The target was UPF0102 protein NFA_41430 from Nocardia farcinica.

Target sequence: MASATILARVGDKQALGAHGEELAARFLRDAGMEIVARNWRCRYGELDLIARDAQTTAFVEVKTRRGLGFGTPAEAVTFTKRQRIRRLALLWLAEQDGPWQQIRFDVVSVLMTPGHRPVIDHLKAVF

Starting minibinder sequence: SIELLKEYLPEEMLEAIRKAIGVVIRRKRIGGKILITIAGITKNEKGENIAHPAKIEAKSEEEQEELRKQIEELAAQN

Here is the predicted structure of the unmutated complex.
């Protein structure tokens, strides 16, 4: 058995994630949402996508995966990650002008299988 | 006491801060302005998240610090 000892190149995971995020952004725009910000960063972390869905602001976590079978659902966002996303959302909100607004925390799952079209699933209001 | 804060924020915002499941307070200086920015999240009766952003321009750094203290006091009450 020839053992594959080939290590993933450093940039391959970054390129996969960037491609997945672009697909997610396009998917959301095609669904009628407005992308407000991408890769919003502060010293405490990063929010992947911030989008307007009518009068609701959605904070969207993008989960990009490669290799498994079609239709495999994205893993749930862990409790710790949910807390982190909420804090980052509050930090972004504190920079905004305007009245109160409805917000939502979404996940977009992007599954990339070689030789096949990407599978994109938008899970609304997951927390 | 939140007497100074009441001069800057309407009662609806004060109640939102009191009821919030999370509040963030940032002190900023932008273009010579002395700012406090606030965001809180409450849940409505349907369980939906409602964000309550606010921005206050303080008259001095001393006032900014007092406002920060009063916001923290209000958020801690219940």
């Amino acid at each position: 058995m020839a053992s594959a000892t080939i290590l993933a190149r450093v940039g391959d995971k970054q390129a996969l994630g960037a491609h997945g995020e672009e697909l997610a952004a396009r998917f959301l725009r095609d669904a009628g949402m407005e992308i407000v910000a991408r890769n919003w960063r502060c010293r405490y972390g990063e929010l992947d996508l911030i989008a307007r869905d009518a009068q609701t602001t959605a904070f969207v976590e993008v989960k990009t995966r490669r290799g498994l079978g079609f239709g495999t659902p994205a893993e749930a966002v862990t409790f710790t990650k949910r807390q982190r996303i909420r804090r980052l959302a509050l930090l972004w909100l504190a920079e905004q002008d305007g009245p109160w607004q409805q917000i939502r925390f979404d996940v977009v799952s992007v599954l990339m299988t070689p030789g096949h079209r990407p599978v994109i699933d938008h899970l609304k209001a997951v927390f | 006491s939140i007497e100074l804060l009441k001069e800057y924020l309407p009662e609806e915002m004060l109640e939102a801060i009191r009821k919030a499941i999370g509040v963030v307070i940032r002190r900023k200086r932008i273009g010579g302005k002395i700012l406090i920015t606030i965001a809180g999240i409450t849940k409505n009766e349907k369980g939906e998240n409602i964000a309550h952003p606010a921005k206050i321009e303080a008259k001095s750094e001393e006032e900014q610090e007092e406002l920060r203290k009063q916001i923290e006091e209000l958020a801690a009450q219940n």

All structures and effects on binding described here were computed, and none was tested experimentally.

The first design, Glu48Leu+Ala51Asp, was a large predicted downgrade in binding from the starting minibinder, which remained the current lead. Both positions lay in the binder's third strand. Glu48 had only grazed target Gln102, whereas Ala51 had rested against target Leu93 and Ile103 and shared a backbone hydrogen bond with Gln101. The variant could not be placed reliably on the target. A carboxylate against that hydrophobic pair was plausibly costly, but the two substitutions were not separated.

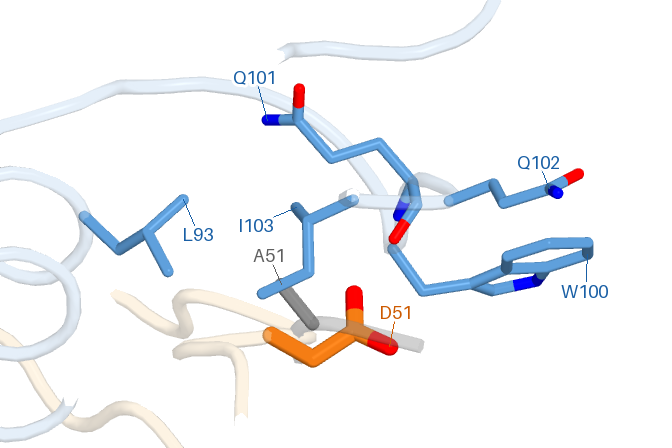
Ala51Asp overlaid on the earlier pose near target Leu93, Gln101 and Ile103, with the old side chain gray, the new one orange and target residues blue. Each close-up shows one of several predicted models, with close polar atoms joined by dashes; only those that persist from model to model count as bonds in the text.

Predicted affinity after Lys28Glu+Ile50Thr stood below that of the current lead. In the binder's first strand, Lys28 had formed a salt bridge with target Glu95, while Ile50 in the third had lain against target Trp100 and Gln102. No dependable binding mode emerged. Charge repulsion, reduced hydrophobic contact or both may have been responsible.

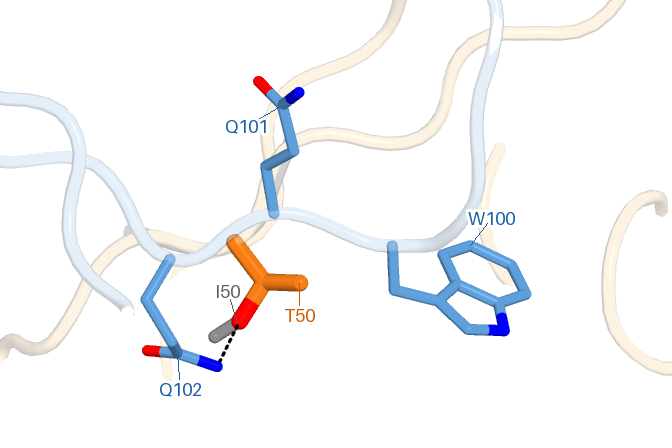
Ile50Thr beside target Trp100, Gln101 and Gln102.

The Glu48Trp variant was modeled as a much worse binder than the current lead. Its position on the target was uncertain, and the marginal contact between binder Glu48 and target Gln102 did not explain so large an effect. The site may have favored an acidic residue or tolerated a bulky ring poorly.

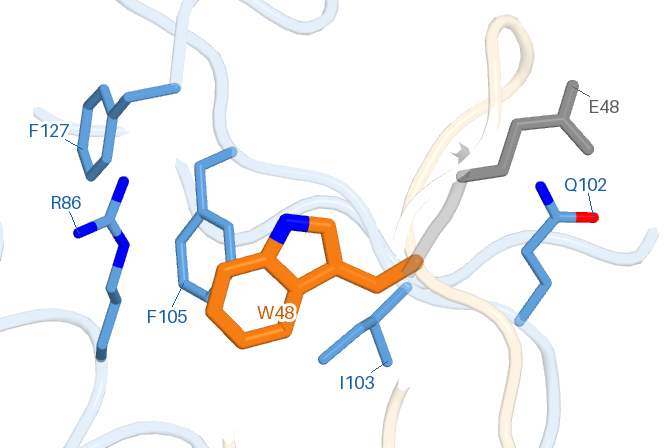
Glu48Trp with target Arg86, Gln102, Ile103, Phe105 and Phe127.

With Arg26Leu, binding was expected to be comparable, and the current lead was kept. Leucine at this first-strand position met target Leu91 as arginine had, suggesting that the contact needed no positive charge. The salt bridge from binder Lys28 to target Glu95 disappeared without evident net cost, as did the hydrogen bond from binder Thr37 to target Ala94 and the contact of binder Ala39 with target Leu93.

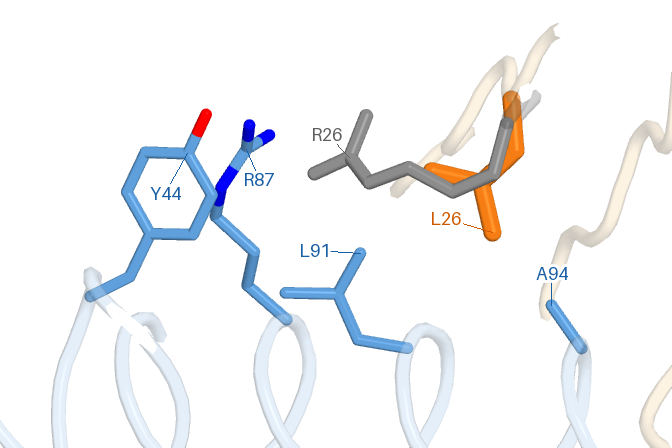
Arg26Leu near target Arg87, Leu91 and Ala94.

The outcome of Arg26Val+Gly40Ala was a gain in predicted binding, and this design became the current lead. Binder Val26 contacted target Ala94 instead of Leu91, while Ala40 in the second strand, like the glycine before it, only brushed target Leu90. Binder Asn49 and Pro53 gained contacts with target Phe105 and Trp100, respectively, although the interactions lost with Arg26Leu were lost here too. Valine suits β-strands and alanine is less flexible than glycine, so a steadier sheet was one possible explanation, but neither substitution could be credited alone.

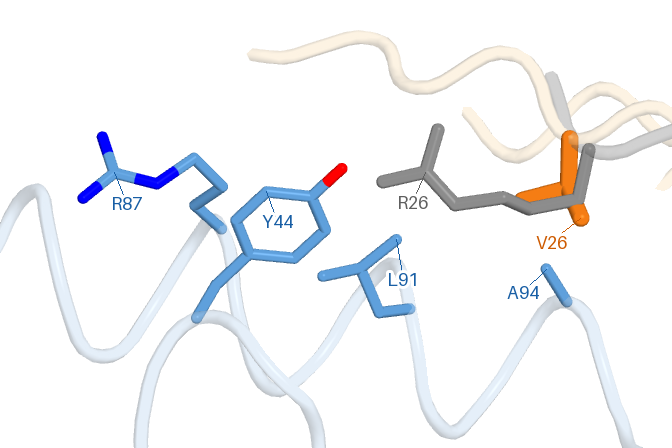
Arg26Val near target Arg87, Leu91 and Ala94.

The modeled interaction with the target suffered severely with Asn49Val. In the binder's third strand, Asn49 had paired backbone to backbone with target Ile103, nestled against Ile103 and Phe105, and hydrogen-bonded to the backbone of Phe127. The variant gave no trustworthy complex. Valine's side chain cannot form hydrogen bonds, and its branching close to the backbone may also have fitted poorly.

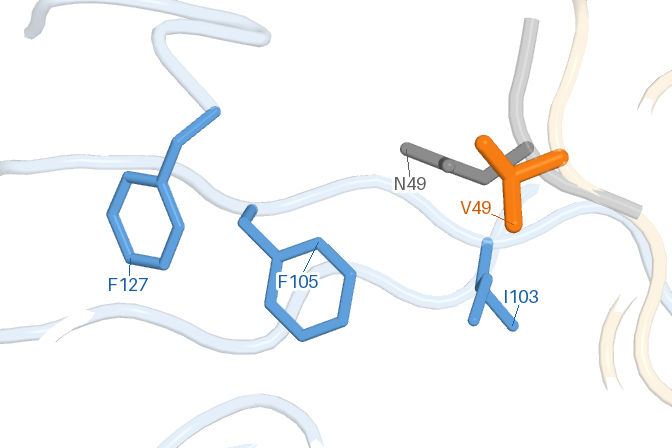
Asn49Val beside target Ile103, Phe105 and Phe127.

Asn49Ser amounted to a downgrade in predicted binding. Serine preserved the backbone pairing and packing with target Ile103 but lost the contacts with Phe105 and Phe127, and a new contact between binder Ile41 and target Phe105 did not compensate. Although polar, serine was probably too short to stand in for asparagine.

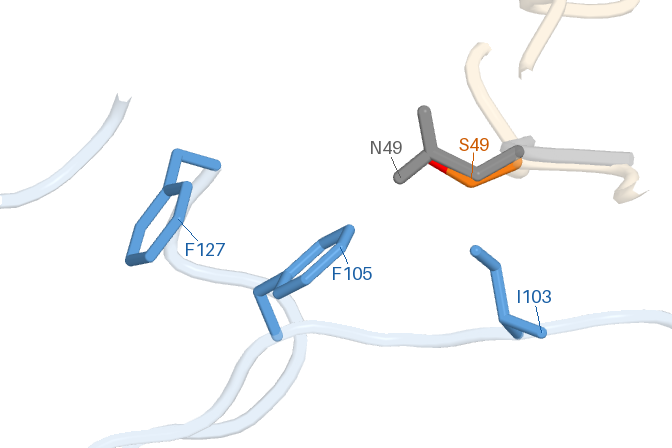
Asn49Ser beside target Ile103, Phe105 and Phe127.

Computed affinity after Thr37His stood above that of the current lead, and the substitution was carried forward. Threonine at this second-strand position had simply leaned on target Ala94. Histidine kept that contact and added a hydrogen bond to the Ala94 backbone, perhaps because its ring placed a donor farther out. Binder Lys28 also regained its salt bridge with target Glu95, and binder Ala39 and Ile50 again met target Leu93 and Trp100, respectively.

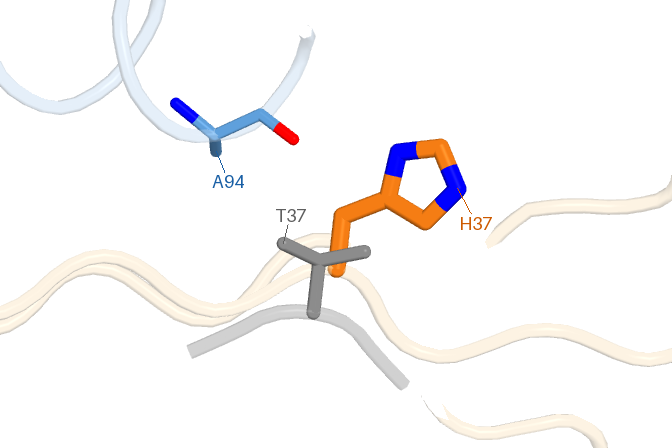
Thr37His next to target Ala94.

The Glu48Lys+Ala51Glu variant was predicted to be a far worse binder than the current lead. It adopted a different pose in which neither new residue held a consistent contact. Binder position 48 lost target Gln102, and position 51 lost target Leu93, Ile103 and the backbone bond to Gln101. As in the first design, an acid was removed from one position and introduced at a hydrophobic site, and either change could have done the damage.

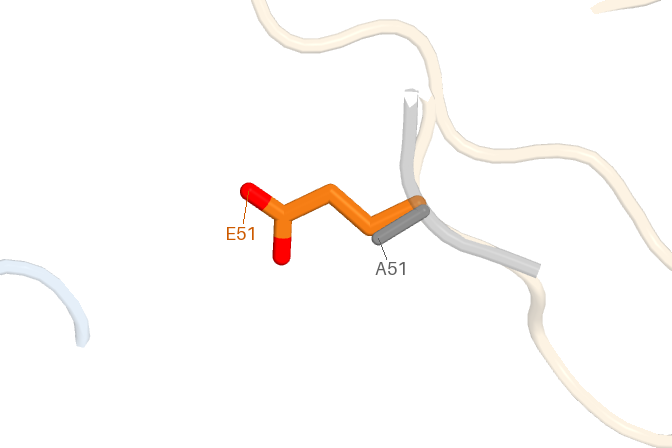
Ala51Glu with the earlier binder overlaid on the new pose and no target residue near enough to draw.

With Ile21Val, binding was expected to be poorer. Ile21, in the binder's first strand, had lightly touched target Arg86, whereas the shorter valine made no persistent contact. The hydrogen bond from binder Asn49 to target Phe127 was also lost, suggesting that isoleucine helped seat this part of the interface despite its small direct role.

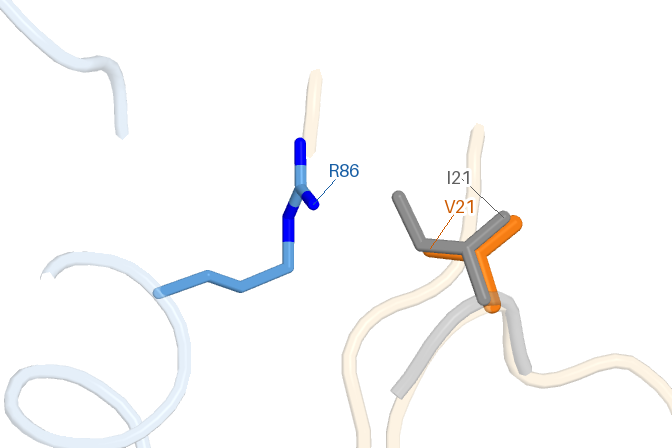
Ile21Val near target Arg86.

The outcome of Pro53Ile was a gain in modeled binding, making this design the current lead. Proline in the binder's third strand had contacted only target Pro99. Isoleucine reached target Leu93 and loop residues Gln96, Asp97 and Gly98, and formed a backbone hydrogen bond with Pro99. Proline lacks an amide hydrogen, so replacing it probably extended the strand pairing as well as the packing. Binder His37 gained a hydrogen bond to target Glu95, while binder Lys55 exchanged its salt bridge with target Asp97 for a hydrogen bond to the Gln96 backbone.

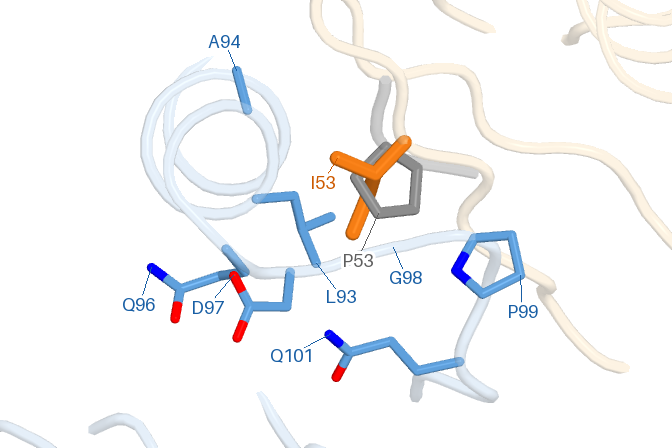
Pro53Ile with target Leu93, Gln96, Asp97, Gly98 and Pro99.

The predicted interaction was essentially unaffected by Ala39Ser, which was not retained. Serine in the binder's second strand kept alanine's contacts with target Leu90, Leu93 and Ala94 and added a hydrogen bond to the Leu90 backbone. The cost of burying a hydroxyl against this hydrophobic helix face may have offset the new bond.

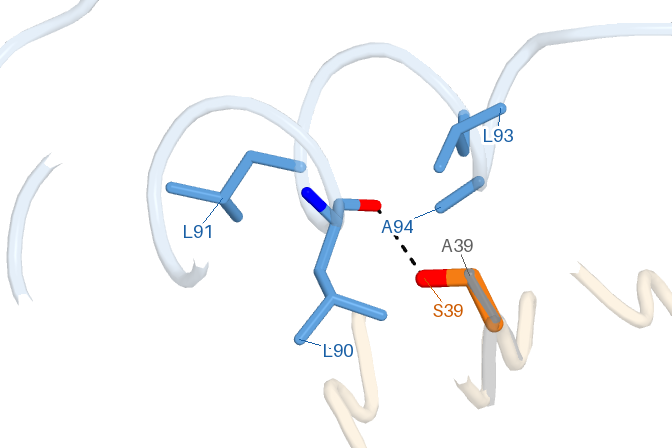
Ala39Ser against target Leu90, Leu91, Leu93 and Ala94.

Glu48Asp was a neutral substitution for computed binding, leaving the current lead in place. Aspartate settled against target Gln102, which glutamate had only skimmed. Alongside the earlier changes at binder position 48, this suggested that an acidic side chain mattered more than its exact length.

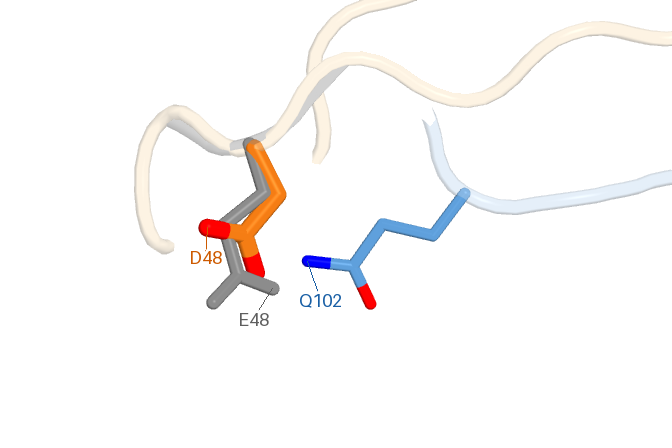
Glu48Asp beside target Gln102.

Predicted affinity after Lys28Glu alone stood far below that of the current lead. The salt bridge with target Glu95 vanished, as did the hydrogen bonds to that residue from binder His37 and Lys55, and binder Ile53 shifted from target Leu93 to Gln101. Because earlier designs had lost the bridge without a net penalty, repulsion between the two glutamates seemed a likelier cause than the missing bridge itself.

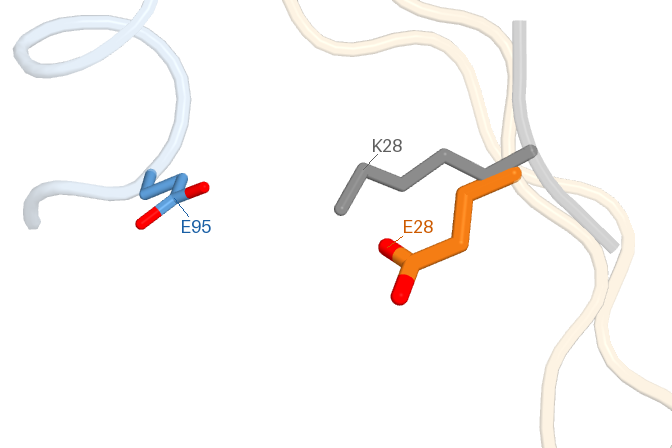
Lys28Glu near target Glu95.

The Lys43Arg variant was modeled as about as good a binder as the current lead and was not adopted. Lysine in the binder's second strand had scarcely reached target Phe127, while arginine lay near the similarly charged target Arg86. Any repulsion was apparently minor, perhaps because solvent screened it.

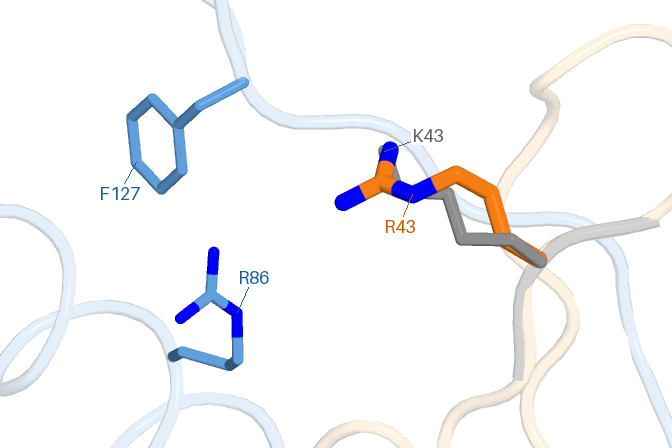
Lys43Arg with target Arg86 and Phe127.

With Ile41Leu, binding was expected to be comparable, and the current lead was unchanged. Both isomers at this second-strand position contacted target Arg86, Leu90 and Ile103, implying that hydrophobic bulk mattered more than branching. Binder Glu48 gained contact with target Gln102, while binder Ile21 drew away from target Arg86.

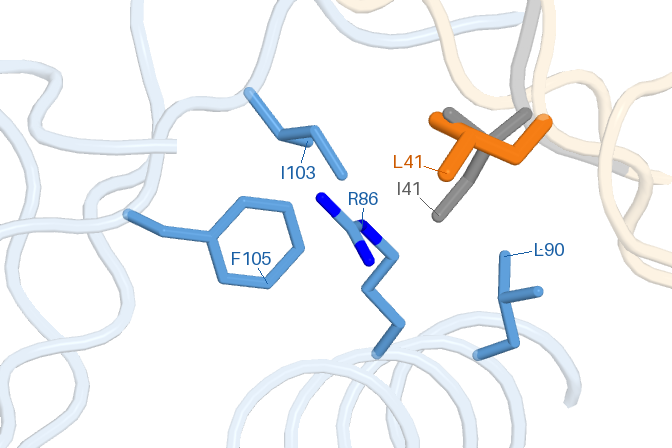
Ile41Leu among target Arg86, Leu90, Ile103 and Phe105.

The best design overall was Arg26Val+Thr37His+Gly40Ala+Pro53Ile. It was predicted to bind far better than the starting minibinder, through a confidently modeled interface.

Final sequence: SIELLKEYLPEEMLEAIRKAIGVVIVRKRIGGKILIHIAAITKNEKGENIAHIAKIEAKSEEEQEELRKQIEELAAQN

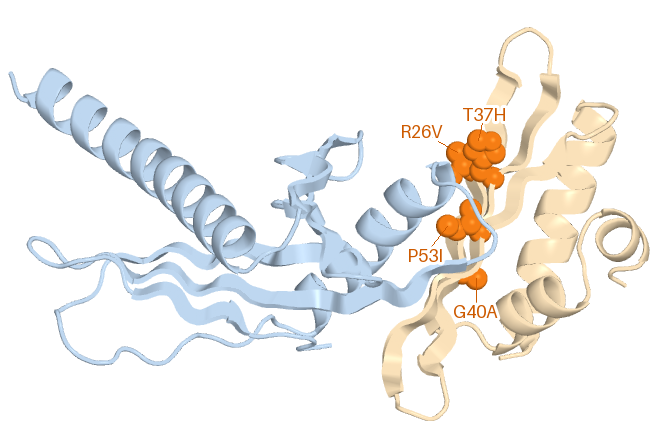
The final complex, with the target pale blue, the binder pale orange and side chains differing from the start as orange spheres.

Overall, the predictions favored a binder whose third strand paired with the backbone of target Ile103, Gln101 and Pro99 through positions 49, 51 and 53. Asparagine was preferred to valine or serine at 49, and isoleucine to proline at 53, with alanine retained at 51 and Ile50 covering target Trp100. Against the target helix, the favored binder presented aliphatic residues at 24 and 41, a small side chain at 39, a hydrogen-bonding histidine at 37 and a positive Lys28 facing target Glu95. Binder Val26 and Ala40 were favored as a pair, and either acid served at 48. The predictions argued against a negative charge at binder position 28, a shorter side chain at 21, tryptophan at 48, and designs that removed the acid at 48 while placing one at 51.